A histidine at the end of a helix, just where the chain turned into a loop, marked the site examined here on a bacterial ferric uptake regulation protein. The binder was an antibody Fv, and in the starting design its second and third heavy-chain loops both met this residue. All structures and binding effects described here were computed rather than measured, and however reasonable they look, they remain predictions.

Target sequence: MKAKVSHDDRSSGHAHAQTPNLEHFRTVLHEHMLKRGLRTTDQRKLIVETFFHSPNHVSIEELLAEVRRQDPKVGYATVYRTLKLLTECGVAFERKFGDGLTRYELADEESHHDHLICVDCNKIIEFEEPKIEELQERVAARYGFVLKSHKHEMYGTCSECQAKARGSIRRTGN

Starting design: VH: QVQLQESGPGLVKPSQTLSLTCSFSGFSLTDDNYIVGWIRQPSGKGLEWLAHISAFDFKLYNPSLKSRLTISKDTSKNQVSLKITSVTAADTAVYFCARAGRREYHIGSWGQGTLVTVSS VL: DIQMTQSTSSLSASVGDRVTITCRASQSILNSLNWYQQKPGKAVKLLIYWASNLQSGVPSRFSGSGSGTDYTLTISSLQQEDFATYFCQQASSFTMTFGQGTKLEIK

Structure prediction before any mutation:
């Protein structure tokens, strides 16, 4: 018997108090840009809003293509610089996935995506396992915590890097 | 309980504008957790995503149809509307309203659909 | 756009059979793959999200697997109510796209 995690029944269109909304991210970015002496342009605003509504794990090329549907003058460099600003202020994370592309994701704490990270090639596999989440809640409760958020990263060696190490040993002709 | 209900004209003549309204209950489109959008299915064919809109009025359109589509919302009425201009027989389909998560795009709640026929 | 191909348009099976339905993407979609069930006169129903996660209220005989470009939906022991059309859908890009569907018919 699994109990639903949702303790708060006030879900009539109102977001959870612990869930960052896009207004928070807009504020964080705005403050970061002020510290850098940067102005918000129409192009940058369009890029930011498009990113906020992108699928998980968007590439620069995918984001540029969608932004150009509204403003064809937007170039790759403008999208790149905007994503770097978002990364610098912690609104976005840069990841390399198994498809070989660099992708960006919103720092959304309501996403319970766990990560397997290869220490040799930096491959990241994103996964979700409800049993791990359940155990995390039980541990927090055991120590008297009400869990607000968590980050779960596991580090190891991926299958491709394991194969290369075995192949390297064979190739030395031992 | 989340419910979505489509309403539309049933029959539309070629070259006219098709207007659809989705009325929903059990949630409000007031934050960025959800998007509401439109998917259609021509008879005996697959599903085609058309457009969706967020609480903050951010809109995405299927690029193959983008010049003909307009999506809008009325938050106080819990309604999302779609207009398709210059319709042809190819626009004959069942039109579904649907709700998905903003970034996850898995569509957990669907309306029952409304048939629209484009015929002279 | 990411093209989604369900190579089998129609599949005949009997109650109790193990059934697999396949879906192929034109590029890697990073497990952002959903499965839906459609019956005439009924709302479309989400079965599986993120390739392998079972949606709440869906019987455990349904399962999903795959990665990269190749994904499968499996029904471990087919029931009378499972005769329907099944669609895959990718959620990896701004333009979500669906497979053409696989109709599962009674033998």
């Amino acid at each position: 018997m699994k109990a639903k995690v949702s303790h708060d029944d006030r879900s009539s269109g109102h977001a959870h108090a612990q869930t960052p909304n896009l207004e928070h991210f807009r504020t964080v970015l705005h403050e970061h840009m002020l510290k850098r002496g940067l102005r918000t342009t129409d192009q940058r605003k369009l890029i930011v809003e498009t990113f906020f509504h992108s699928p998980n794990h968007v590439s620069i090329e995918e984001l540029l293509a969608e932004v150009r549907r509204q403003d064809p003058k937007v170039g790759y460099a403008t999208v790149y610089r905007t994503l770097k600003l978002l990364t610098e202020c912690g609104v976005a994370f840069e990841r390399k996935f198994g498809d070989g592309l660099t992708r960006y994701e919103l720092a959304d704490e309501e996403s319970h995506h766990d990560h397997l990270i290869c220490v040799d090639c930096n491959k990241i596999i994103e996964f979700e396992e409800p049993k791990i989440e359940e155990l995390q809640e039980r541990v927090a409760a055991r120590y008297g915590f009400v869990l607000k958020s968590h980050k779960h990263e596991m580090y190891g060696t991926c299958s491709e890097c394991q194969a290369k190490a075995r192949g390297s040993i064979r190739r030395t002709g031992n | 309980q989340v419910q979505l209900q489509e309403s539309g004209p049933g029959l539309v003549k070629p070259s006219q504008t098709l207007s659809l309204t989705c009325s929903f209950s059990g949630f409000s489109l007031t934050d960025d957790n959800y998007i509401v959008g439109w998917i259609r299915q021509p008879s005996g064919k697959g599903l085609e995503w058309l457009a969706h809109i967020s609480a903050f009025d951010f809109k995405l359109y299927n690029p193959s149809l983008k010049s003909r589509l307009t999506i809008s919302k009325d938050t106080s009425k819990n309604q999302v509307s779609l207009k398709i201009t210059s319709v042809t027989a190819a626009d004959t389909a069942v039109y579904f309203c649907a709700r998905a998560g903003r970034r996850e795009y898995h569509i957990g709640s669907w309306g029952q659909g409304t048939l629209v026929t484009v015929s002279s | 756009d990411i093209q989604m191909t369900q190579s089998t348009s129609s599949l005949s099976a009997s109650v109790g059979d193990r059934v697999t339905i396949t879906c192929r993407a034109s590029q890697s979609i990073l497990n952002s793959l959903n499965w839906y069930q459609q019956k005439p006169g009924k709302a479309v129903k989400l079965l599986i999200y993120w390739a392998s996660n079972l949606q709440s209220g869906v019987p455990s005989r349904f399962s999903g697997s795959g990665s990269g470009t190749d994904y499968t939906l499996t029904i471990s022991s087919l029931q009378q109510e499972d005769f329907a059309t099944y669609f895959c859908q990718q959620a990896s890009s701004f333009t979500m796209t669906f497979g053409q569907g696989t109709k599962l018919e009674i033998k």

Residues are numbered sequentially along each chain, not by an antibody convention, and those of the binder are labelled heavy or light. The histidine was target His53, approached by heavy Ser54, Phe58, Arg102 and Tyr105. Each round made one replacement in the template, meaning the best design up to that point.

In the first round, heavy Y105R seemed to help predicted binding, and the variant became the template. Heavy Tyr105, in CDR-H3, had formed a hydrogen bond to the backbone of target His53 and rested against target Pro55. Arginine kept the bond but gave up the proline contact, while heavy Phe56 settled against target Leu22. A flexible, positively charged donor may have suited the exposed carbonyl groups at a helix end better than a phenol did.

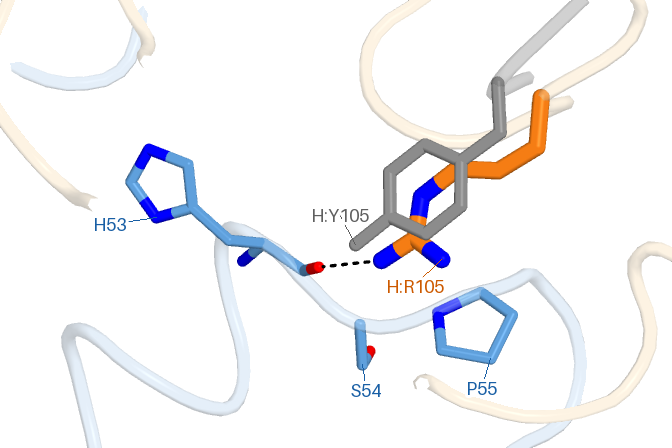
Heavy Y105R is shown with the old side chain in gray, the new one in orange, and target His53, Ser54 and Pro55 in blue. These views use one predicted model apiece and draw its polar contacts as dashes; some don't hold up in repeat predictions, and the text doesn't count them.

For the heavy S54H variant, modelled binding to the target probably deteriorated, so the template kept its serine. This small CDR-H2 residue had been hydrogen-bonded to target His53, whereas histidine merely lay against it. The contacts of heavy Asp32 with target Asn21 and of heavy Phe56 with target Leu22 also disappeared. The ring was presumably too bulky to reproduce the geometry of the hydroxyl.

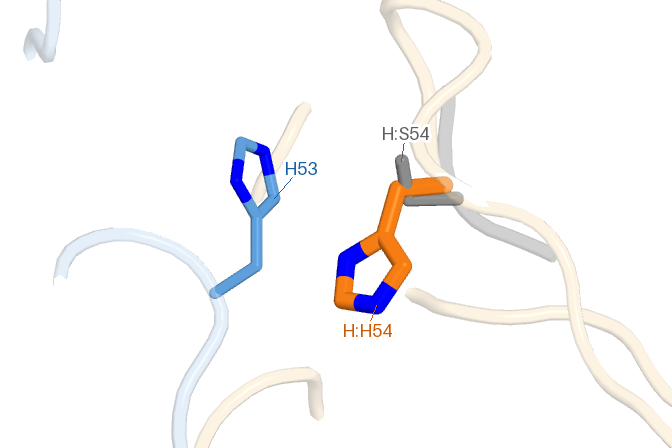
Heavy S54H is shown beside target His53.

Light F94A probably impaired predicted binding, by a large margin, and was discarded. From CDR-L3, light Phe94 had lain against target Thr50, Ser54, Pro55, Val58, Leu63 and Glu66, a surface formed by the loop after the histidine and the helices on either side. With alanine, the antibody could not be placed reliably on the target, so there were no new contacts to compare. A methyl group could hardly cover the same surface, which suggested that the ring served as an anchor.

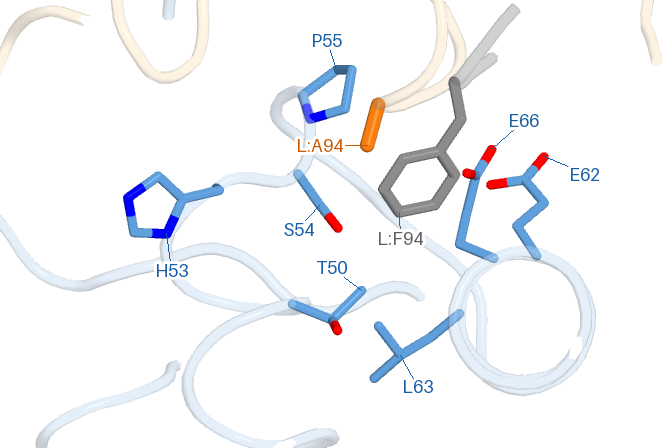
Light F94A is shown among target Thr50, His53, Ser54, Pro55, Glu62, Leu63 and Glu66.

Light L30I, in the fourth round, seemed not to matter for computed binding. The template's leucine, in CDR-L1, leaned on target Arg103. Isoleucine did so too and also reached target His57 and Ile124, although heavy Phe56 left target Leu22. Either aliphatic shape apparently served, and since the wider contact brought no clear advantage, leucine stayed.

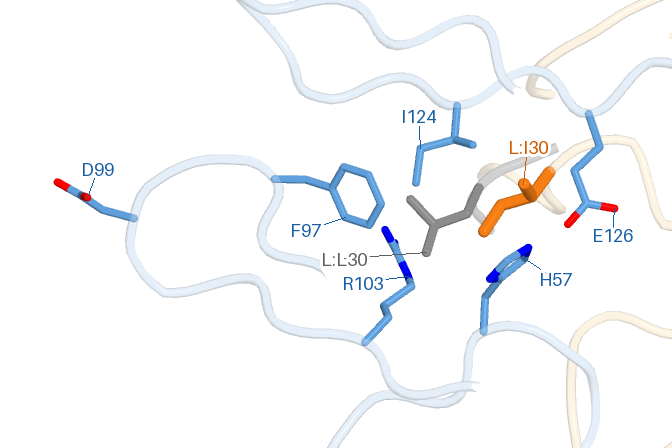
Light L30I is shown with target His57, Phe97, Asp99, Arg103, Ile124 and Glu126.

For the heavy F56Y variant, predicted binding probably persisted unchanged. Phenylalanine at this CDR-H2 position had touched target Leu22, while tyrosine lay against target Arg26 instead. One packing contact appeared to have been exchanged for another of similar worth, and the replacement was not carried forward.

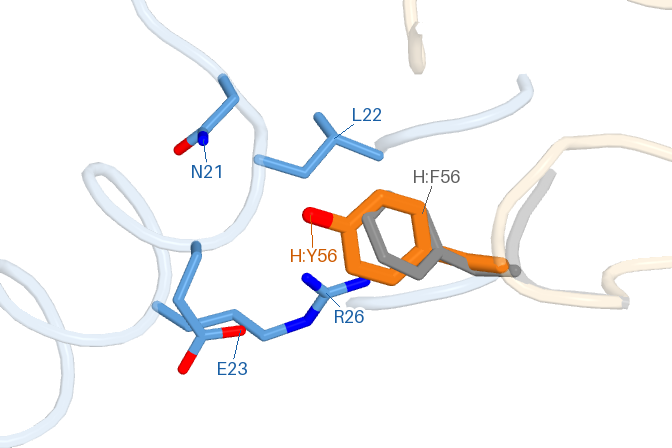
Heavy F56Y is shown near target Asn21, Leu22, Glu23 and Arg26.

Heavy G26L probably made no difference to modelled binding and was set aside. The backbone of the glycine, in CDR-H1, had formed a hydrogen bond to target Ser11, but leucine found no lasting partner. Heavy Asp32 also lost its contact with target Asn21 and its bond to the backbone of target Leu22, and heavy Phe56 parted from that same leucine. These interactions therefore seemed to contribute little.

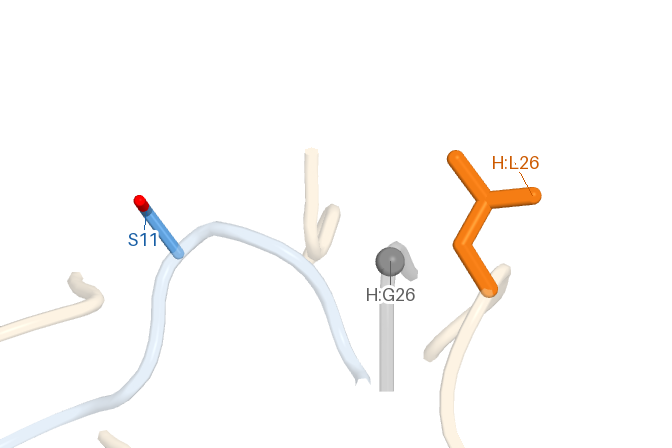
Heavy G26L is shown with target Ser11.

At the same position, heavy G26T appeared to have no bearing on predicted binding, and glycine remained. Threonine likewise lost the bond to target Ser11 without gaining a stable contact, and heavy Asp32 again drew away from target Asn21. Tolerance of both a nonpolar and a small polar side chain suggested a position on the fringe of the interface.

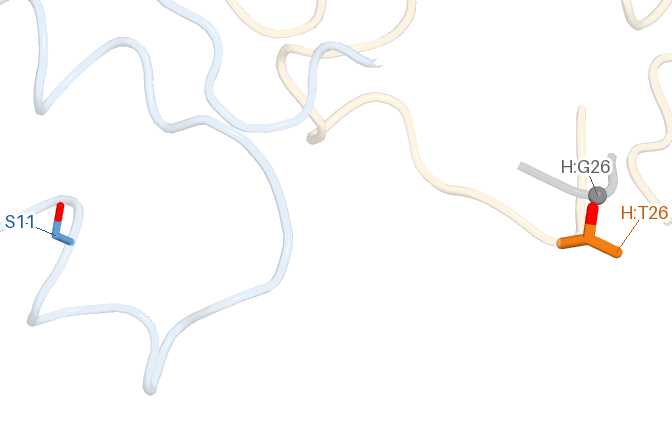
Heavy G26T is shown with target Ser11.

For the heavy F27I variant of the eighth round, computed binding probably stayed as it was, and so did the template. Heavy Phe27, also in CDR-H1, had only grazed target Ser11, and isoleucine made no persistent contact. Unlike light Phe94, this aromatic residue covered almost none of the target, which may explain why it could be spared.

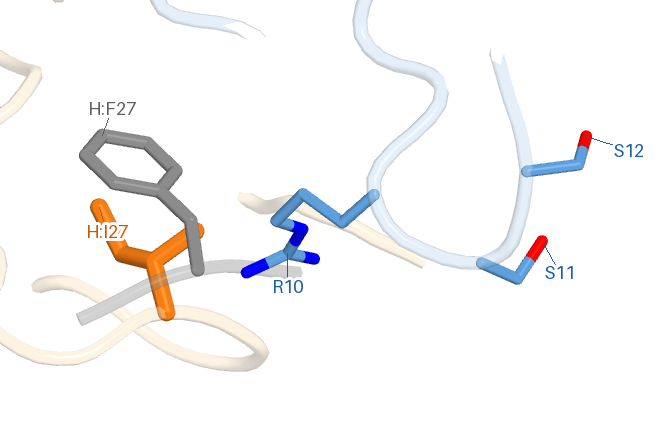
Heavy F27I is shown near target Arg10, Ser11 and Ser12.

Heavy S28D probably left predicted binding unaltered and was not adopted. Neither serine nor aspartate at this CDR-H1 position engaged the target consistently. Nearby, heavy Asp32 gained a salt bridge with target Arg26 while losing its contact with target Asn21 and its bond to the backbone of target Leu22, and heavy Phe56 also left that leucine. The gain and losses may have cancelled, or each may have been minor.

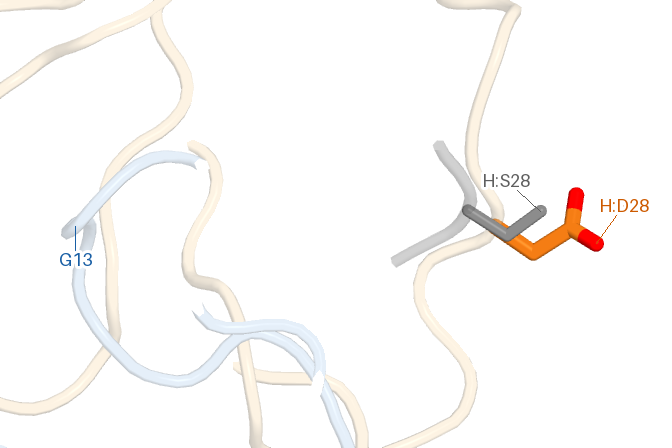
Heavy S28D is shown with target Gly13.

In the tenth round, heavy N33D seemed immaterial to modelled binding, and asparagine was retained. This CDR-H1 residue had brushed target Thr19, and aspartate made similarly faint contact with target Val5 and Thr19. The position was presumably too loosely engaged for the added charge to count.

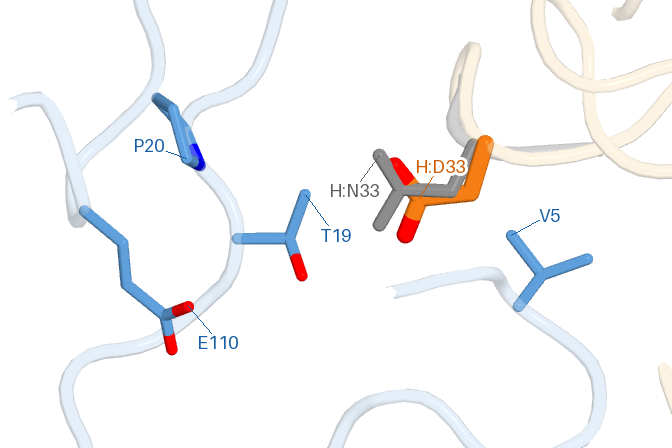
Heavy N33D is shown with target Val5, Thr19, Pro20 and Glu110.

For the heavy E104T variant, predicted binding to the target probably improved, and the replacement joined heavy Y105R in the template. The CDR-H3 glutamate had only skimmed target Asn56, and threonine touched target Asn56 and Glu110 just as lightly. Heavy Arg102, however, gained a salt bridge with target Asp108, while heavy Asp32 lost its contact with target Asn21. Removing a negative charge plausibly eased the approach of this arginine-rich loop to target Asp108 and Glu110, so the benefit may have owed more to the departure of glutamate than to threonine itself.

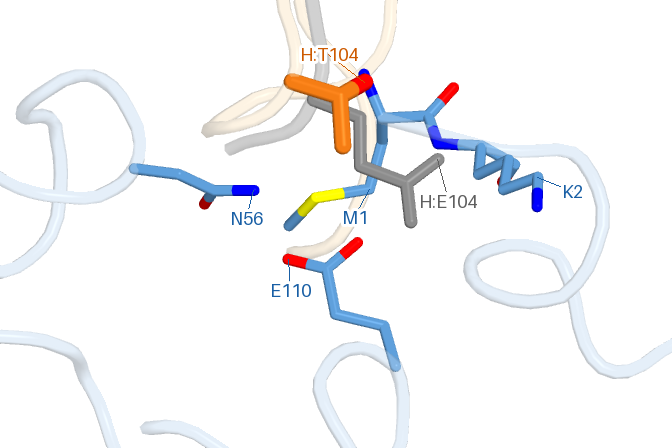
Heavy E104T is shown with target Met1, Lys2, Asn56 and Glu110.

Light A91G probably had no effect on computed binding and was not kept. Alanine and glycine at this CDR-L3 position each made only glancing contact with target Pro55, so the methyl group appeared to add little.

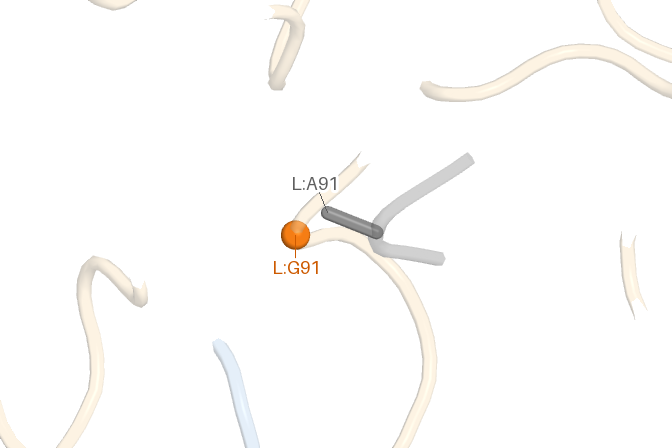
Light A91G is shown with no target residue close enough to be drawn.

Heavy F56D, in the thirteenth round, seemed to strengthen predicted binding and entered the template. Where phenylalanine had rested on target Leu22, aspartate formed a salt bridge with target Arg26 and a hydrogen bond to target His53, though it also came near the like charge of target Glu49. The antibody shifted on the target, and heavy Arg103 gained a salt bridge with target Asp108 while giving up hydrogen bonds to the backbone of target Phe51 and to the backbone and side chain of target Ser54. Tyrosine had reached target Arg26 without benefit, which suggested that a short, charged acceptor suited this position better than a ring. The wider rearrangement may also have contributed.

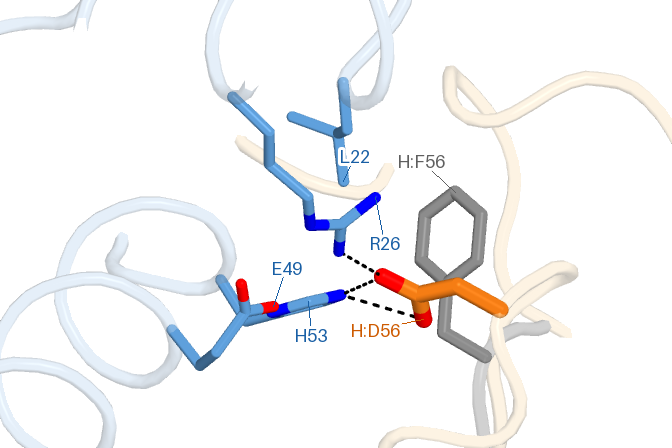
Heavy F56D is shown among target Leu22, Arg26, Glu49 and His53.

When light A91G was tried on this new template, modelled binding probably remained the same. Both residues again scarcely met target Pro55. Light Trp50 picked up a contact with target His113, but to no evident advantage, and alanine stayed.

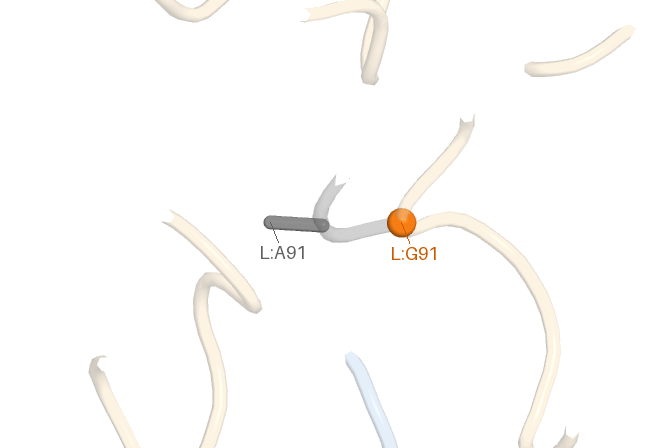
Light A91G is shown without target residues, none being near enough to draw.

Heavy N33Q probably did not change predicted binding and was passed over. In this template heavy Asn33 had no regular partner, whereas the longer glutamine reached target Glu110 and lay against it. Together with the aspartate result, this suggested that the position had little influence even when it touched the target.

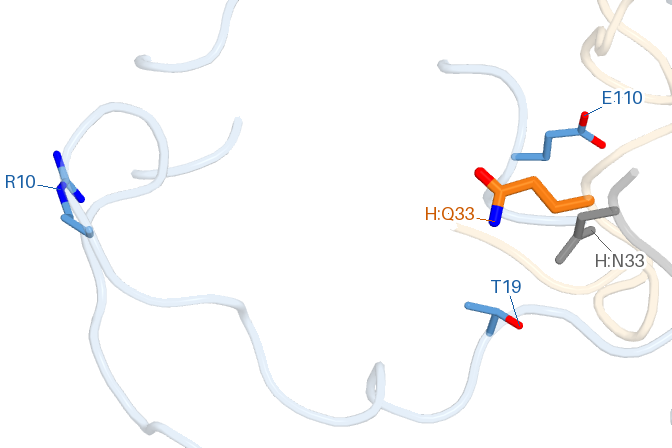
Heavy N33Q is shown with target Arg10, Thr19 and Glu110.

Heavy R99K seemed neither to help nor to hurt computed binding, and arginine was retained. At the base of CDR-H3, heavy Arg99 had made marginal contact with target Asp8 and Asp9. Lysine held no steady contact, and the antibody moved on the target. The positive charge was conserved, and the lost contacts were perhaps too slight to matter.

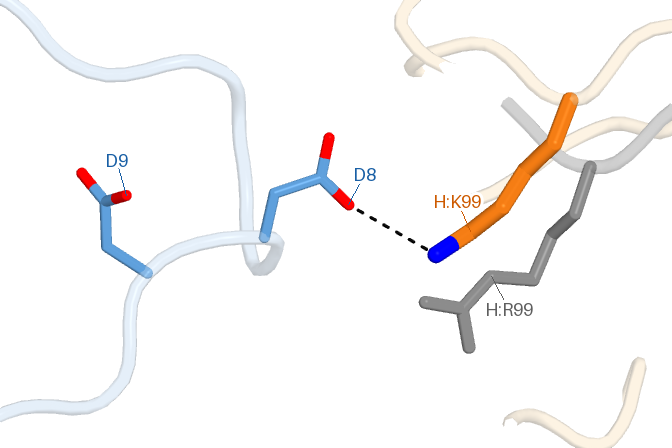
Heavy R99K is shown near target Asp8 and Asp9.

The best design overall carried heavy Y105R, E104T and F56D. It was predicted to bind far better than the starting design, and its interface was modelled with confidence.

Final design: VH: QVQLQESGPGLVKPSQTLSLTCSFSGFSLTDDNYIVGWIRQPSGKGLEWLAHISADDFKLYNPSLKSRLTISKDTSKNQVSLKITSVTAADTAVYFCARAGRRTRHIGSWGQGTLVTVSS VL: DIQMTQSTSSLSASVGDRVTITCRASQSILNSLNWYQQKPGKAVKLLIYWASNLQSGVPSRFSGSGSGTDYTLTISSLQQEDFATYFCQQASSFTMTFGQGTKLEIK

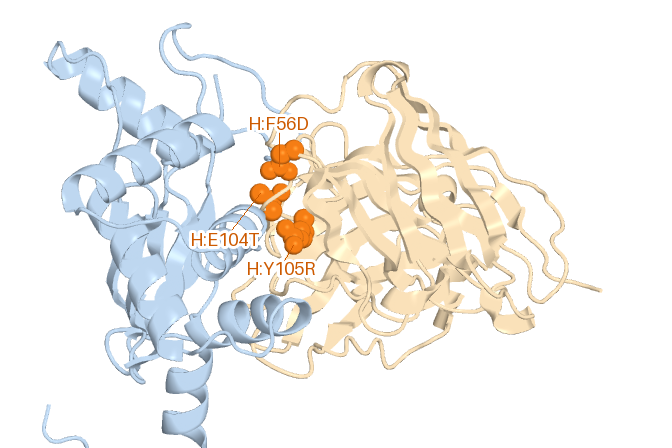
The whole final complex is shown with the target in pale blue, the binder in pale orange, and the side chains that differ from the start as orange spheres.

The predictions favored a large aromatic side chain at light 94, spread over the surface around target Pro55, Val58 and Leu63, and polar partners around target His53. These were a small hydroxyl at heavy 54, an arginine at heavy 105 bonded to the histidine's backbone, and an aspartate at heavy 56 that also paired with target Arg26. They further favored a positively charged CDR-H3, with a neutral residue at heavy 104 beside heavy Arg103, which in the final model formed salt bridges with target Asp108 and Glu110.

Other contacts in that model came from positions that were never varied, so their preferences remained untested. Heavy Phe58 and Arg102 flanked target His53, heavy Asp32 met target Leu22, heavy Leu60 and Pro63 lay against target Glu66 and Arg69, and light Trp50 and Asn53 reached the strand bearing target Glu128.

Replacements at heavy 26, 27, 28, 33 and 99 and at light 30 and 91 offered no clear predicted gain. What the predictions argued against was cutting light Phe94 down to a small side chain, putting a bulky ring in place of heavy Ser54, or leaving an acidic residue at heavy 104 near the target's own carboxylates.